Q: A methionine on a helix near the target's N-terminus meets both chains of the starting antibody Fv. The target is a DUF1330 domain-containing protein from Bradyrhizobium.

Target: MFVDIDNASLAMAGSSLPGDQPIFMINLLRYRNEALYRDKSELPACSGREAYFTRYVPAFRKIATPQGVRPTWLGSVGALLVAAQGEAWHDAAIVRYPDFATFRAIVLSSDYRREAEPHRLAALADWRLIATTEVQVPADLQPRA

Starting Fv: VH: QVQLQESGPGLVKPSETLSLTCTVSGFSVSEAIWHWVRQAPGKGLEWLGVIDHLGKTGYNTPFTSRLTISVDTSKNQFSLKLSSVTAADTAVYYCARNGDDAFDHWGQGTLVTVSS VL: EIVLTQSPDFQSVTPKEKVTITCRASQSVNDFLHWYQQKPDQSPKLLIKHASTLESGIPSRFSGSGSGTDFTLTINSLEAEDAATYYCQQSLDFPLTFGQGTKLEIK

How should I read the results?

A: All structures and binding effects are computed, and none is measured experimentally. H: and L: mark the binder's heavy and light chains, while target residues have no prefix. Numbering is sequential along each chain.

Q: Round 1 is H:K56R, at a CDR-H2 lysine that grazes M12 and S16. What happens?

A: The modelled interaction gets much stronger, and the mutation is kept. Arginine rests against M12, probably because its flat guanidinium group covers methionine well. Elsewhere, H:H53 meets F2, and H:D100 is no longer near the like-charged D4.

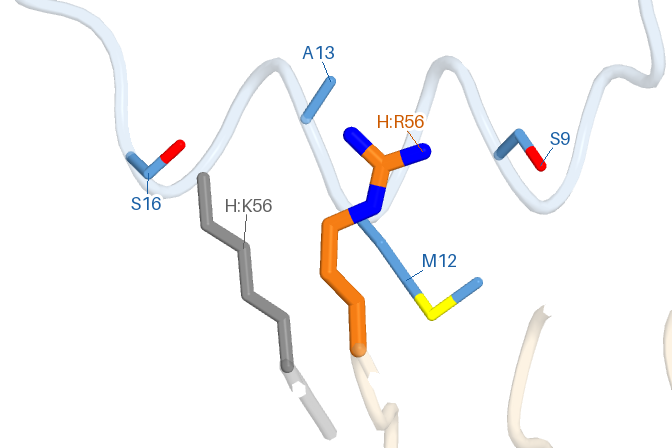
H:K56R is shown with the old side chain gray, the new one orange, and target S9, M12, A13 and S16 blue. Dashes in these pictures mark polar contacts in a single prediction; only those that persist from model to model count as bonds in the text.

Q: Round 2 tries L:F94T, where the CDR-L3 ring lies against A8, A11 and M12. How does it fare?

A: It is expected to hurt badly and is dropped. No reliable binding arrangement emerges. Threonine is probably too small and polar for this hydrophobic helix face.

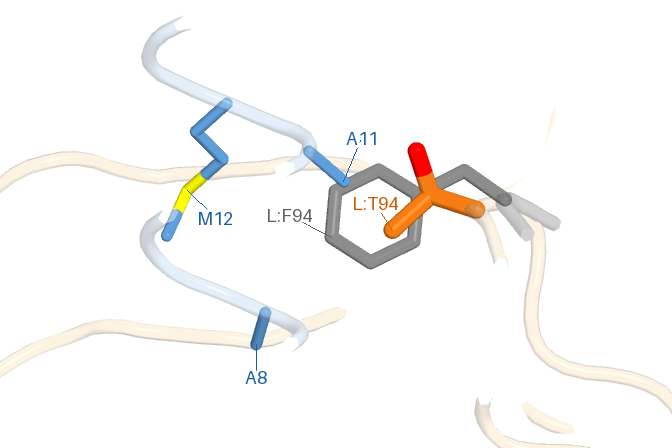
L:F94T appears with target A8, A11 and M12.

Q: What about round 3, H:R56N, replacing the arginine against M12?

A: The modelled interaction gets weaker, so arginine stays. Asparagine only brushes M12, likely for lack of reach, although H:I33 gains contact with A8.

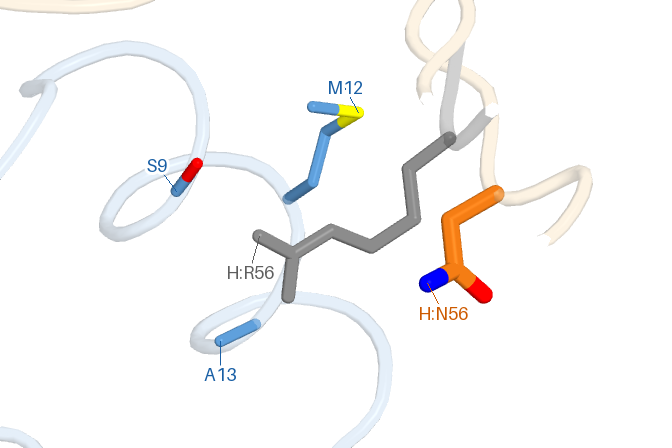
H:R56N appears with target S9, M12 and A13.

Q: Round 4 pairs H:D52L with L:F32T. The aspartate touches M12, and the CDR-L1 phenylalanine touches L108 and R113. The result?

A: The pair is expected to hurt and is discarded. Leucine contacts A8 and M12, but H:V50 loses M12, and threonine merely skims N7. Lost aromatic packing may matter, though neither mutation is tested alone.

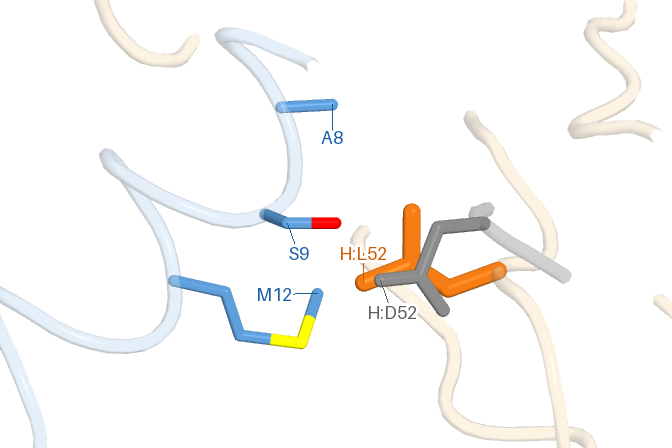
H:D52L is drawn with target A8, S9 and M12.

Q: Round 5 combines H:V50K, at a valine against M12, with L:F32Y, at that same ring. What follows?

A: A much weaker modelled interaction, so neither stays. The binder cannot be placed with confidence. Burying a charge beside methionine is a plausible cause, but tyrosine could contribute.

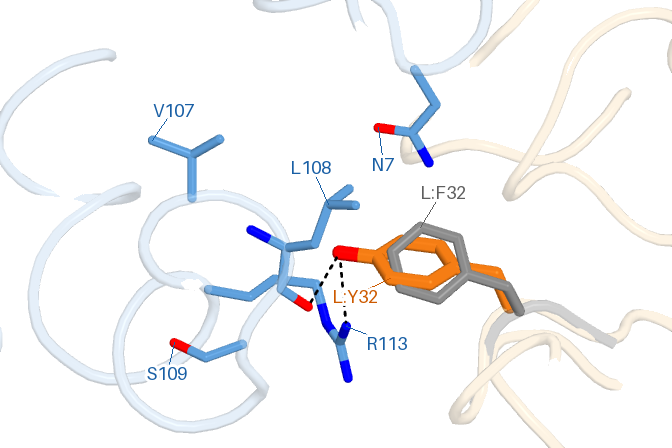
L:F32Y is drawn with target N7, L108 and R113.

Q: In round 6, H:R56K changes the M12 contact and L:D93N changes R104's salt-bridge partner. How does that go?

A: Together they are expected to hurt greatly, and both are dropped. There is no dependable pose. Lysine undoes the first mutation, and neutral asparagine presumably gives up the attraction to R104.

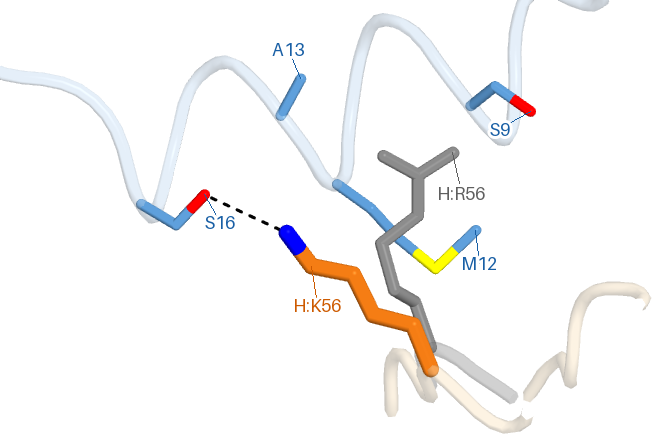
H:R56K appears with target S9, M12, A13 and S16.

Q: And round 7, H:R56E, reversing the charge beside M12?

A: The modelled interaction gets far weaker, and arginine remains. With no trustworthy pose, contacts cannot explain why. Glutamate may cover methionine poorly and be costly to pull out of water.

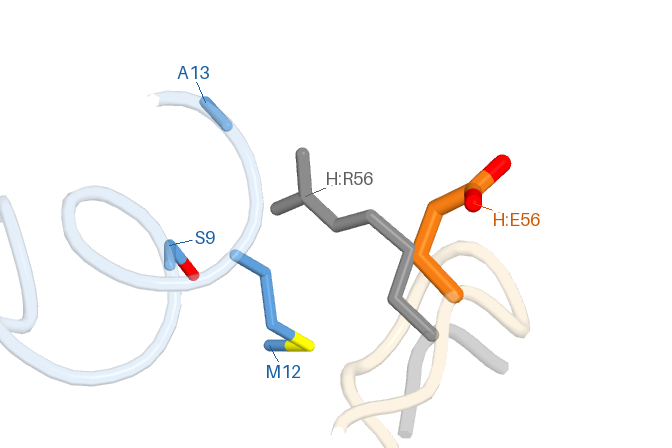
H:R56E is shown with target S9, M12 and A13.

Q: Round 8 joins H:R56K, again at M12, to H:N98H, where a CDR-H3 asparagine hydrogen-bonds to D6. What is predicted?

A: This is expected to hurt severely and is set aside. The binder's placement is uncertain. Histidine may fit poorly by D6, but losing arginine could explain much of the decline.

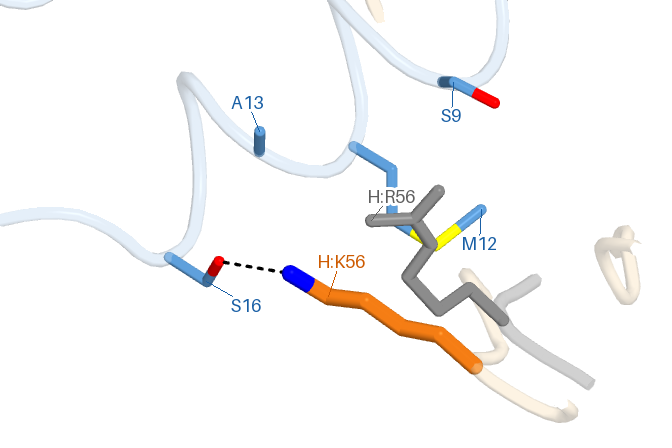
H:R56K is drawn with target S9, M12, A13 and S16.

Q: Round 9 brings H:E31Y, at a CDR-H1 glutamate grazing F2, and L:D93H, at the bridge to R104. What comes of it?

A: The modelled interaction gets much weaker, so neither is kept. No convincing pose forms. Removing R104's acidic partner is again a suspect, though never isolated.

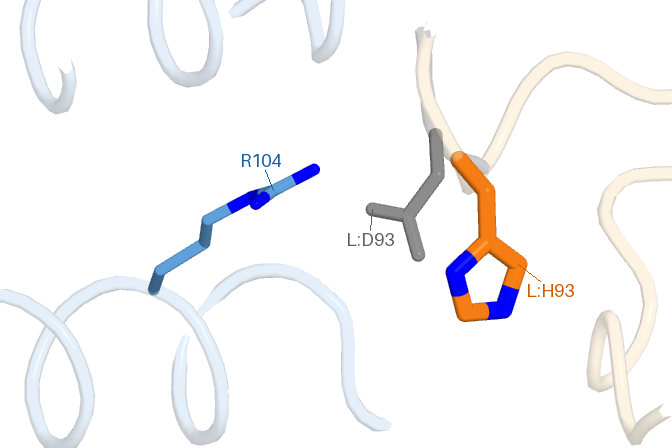
L:D93H is laid onto the earlier design's pose beside target R104.

Q: Round 10 tries H:G58V and L:N30W. The glycine lightly touches M12, and the asparagine lightly touches L108. How do they do?

A: They are expected to hurt a great deal and are discarded. Either larger side chain might crowd the interface, but without a reliable pose the cause stays open.

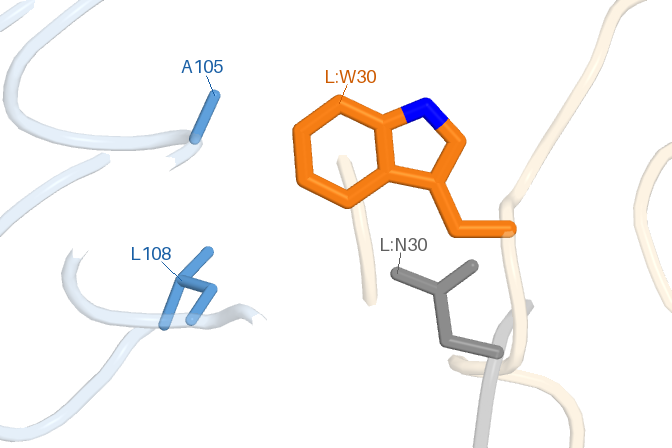
L:N30W appears with target A105 and L108.

Q: Round 11 makes H:G58H at that glycine, plus L:L96Y at a CDR-L3 leucine with no lasting target contact. What happens?

A: The modelled interaction gets stronger, making this the best design so far. Histidine settles against M12 and tyrosine brushes N7 and A8, while L:H50 loses its hydrogen bond to R113. Either ring may improve coverage of the helix.

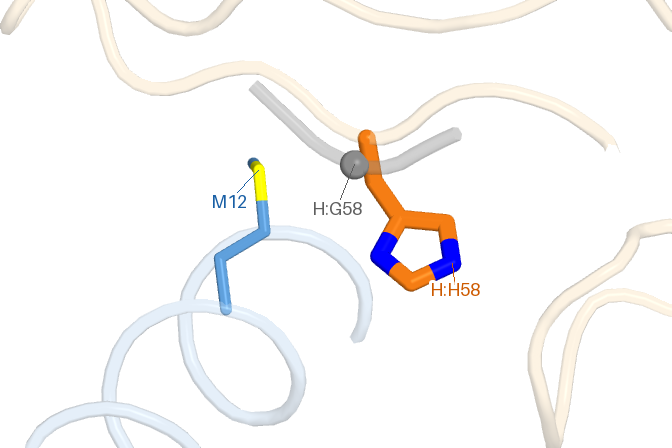
H:G58H is shown beside target M12.

Q: Round 12 has H:D52N, at an M12 contact, and H:N98T, at the hydrogen bond to D6. The outcome?

A: The pair is expected to hurt badly and is dropped. H:N52 keeps M12 and hydrogen-bonds to S9, and L:H50 regains its bond to R113. However, H:T98 hardly reaches D6 and H:H58 loses its M12 packing, which probably outweighs those gains.

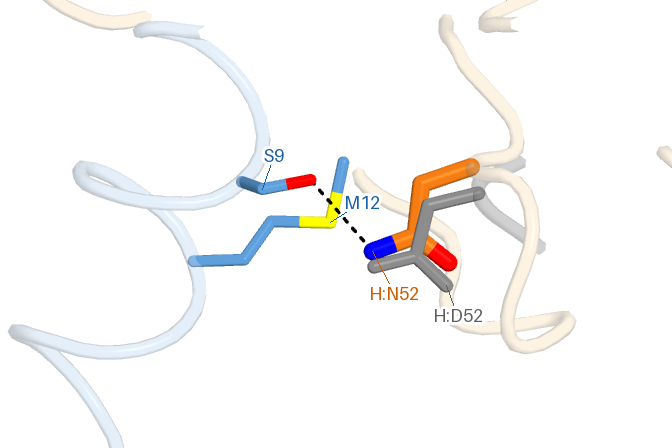
H:D52N is drawn with target S9 and M12.

Q: Round 13 combines L:L92Y and L:F94G. The leucine's backbone hydrogen-bonds to N7 and R104, and the phenylalanine covers A8, A11 and M12. What results?

A: The modelled interaction gets far weaker, so both are rejected. No clear pose emerges. Losing the ring could suffice, judging by round 2, leaving tyrosine's effect unknown.

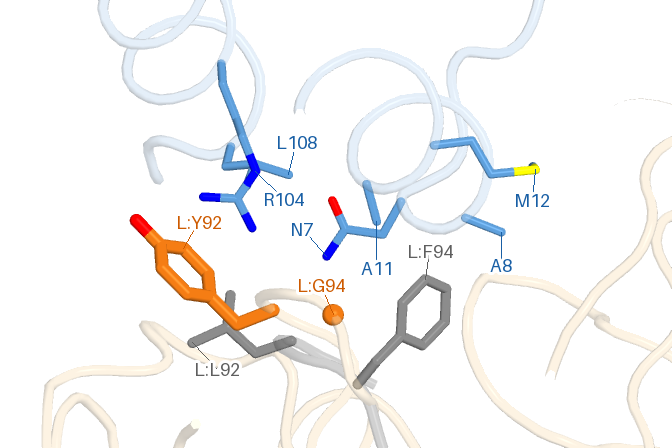
L:L92Y and L:F94G appear with target N7, A8, A11, M12, R104 and L108.

Q: Round 14 reverses two charges: H:E31R, at a glutamate now against F2, and H:D100K, at a CDR-H3 aspartate grazing D6. How does it fare?

A: It is expected to help, and both mutations carry forward. Arginine lies against M1 and F2 and hydrogen-bonds to M1's backbone, while lysine forms a salt bridge with E117. H:D52 gains a hydrogen bond to S9, and L:H50 replaces L:F32 against R113. Longer, positive side chains seem to reach new partners, though the credit cannot be divided.

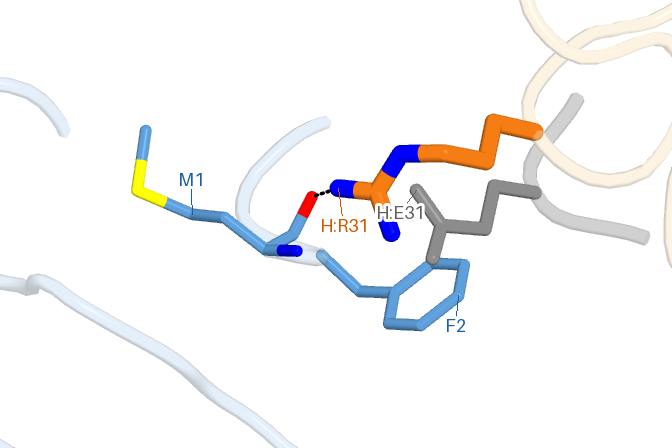
H:E31R is shown with target M1 and F2.

Q: Round 15 is H:D52E, lengthening the aspartate that bonds to S9 and touches M12. What does that do?

A: The modelled interaction gets weaker, so aspartate stays. Glutamate keeps M12 but loses the S9 bond. H:R56 loses A13 and H:R31 loses F2, which H:H53 picks up. The extra methylene probably misplaces the carboxylate.

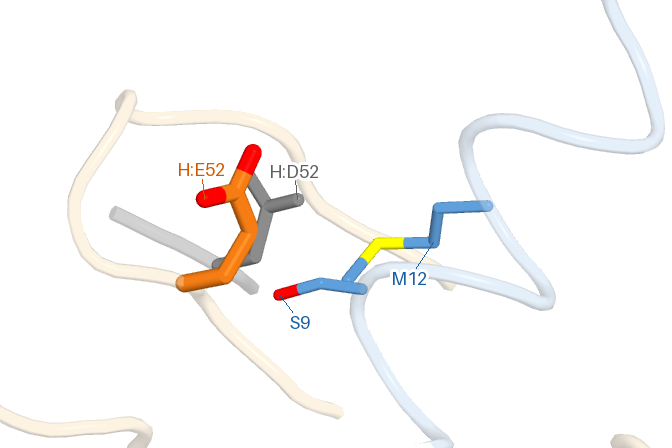
H:D52E appears with target S9 and M12.

Q: Round 16 pairs H:R56G with L:F94L. The arginine now bonds to S9 and touches M12 and A13, while the ring still covers A8, A11 and M12. What follows?

A: They are expected to hurt greatly and are not kept. Glycine scarcely meets M12, and H:D52 loses its S9 bond. Leucine retains A11 and M12 but loses A8, which L:Y96 engages instead. Thinner coverage of the helix is the likely cause, and either mutation could contribute.

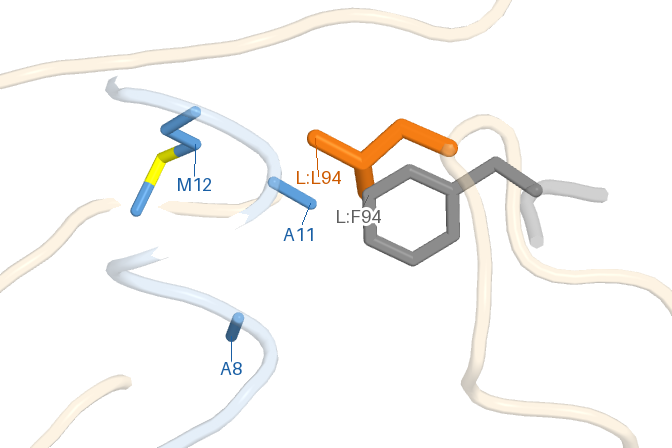
L:F94L is drawn with target A8, A11 and M12.

Q: Which design is best overall?

A: The one from round 14, carrying H:E31R, H:K56R, H:G58H, H:D100K and L:L96Y. Its modelled interaction is much stronger than the starting design's, with moderate confidence in the predicted interface.

Final Fv: VH: QVQLQESGPGLVKPSETLSLTCTVSGFSVSRAIWHWVRQAPGKGLEWLGVIDHLGRTHYNTPFTSRLTISVDTSKNQFSLKLSSVTAADTAVYYCARNGKDAFDHWGQGTLVTVSS VL: EIVLTQSPDFQSVTPKEKVTITCRASQSVNDFLHWYQQKPDQSPKLLIKHASTLESGIPSRFSGSGSGTDFTLTINSLEAEDAATYYCQQSLDFPYTFGQGTKLEIK

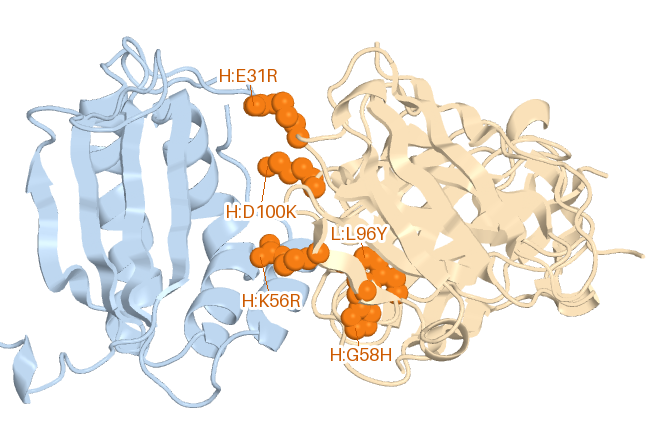
The whole final complex shows the target in pale blue, the binder in pale orange, and side chains that differ from the start as orange spheres.

Q: So what does this target want from a binder?

A: The predictions favor broad side chains around M12: phenylalanine at L:94 and arginine at H:56, alongside the small, nonpolar H:V50. Charge alone seems not to explain arginine's advantage, since lysine falls far short. Rings at H:58 and L:96 are favored as a pair, as are the positive H:R31 by the N-terminus and H:K100 by E117.

They also favor keeping short polar partners: H:D52 for S9 and, on evidence from paired mutations only, H:N98 for D6 and L:D93 for R104. The aromatic L:F32 covers N7 and L108, while L:D31, never varied, bridges to R113.

Changes to avoid, by these predictions, are shrinking L:F94, replacing H:R56 and lengthening H:D52. Less certainly, the same goes for neutralizing L:D93 or putting a charge at H:50.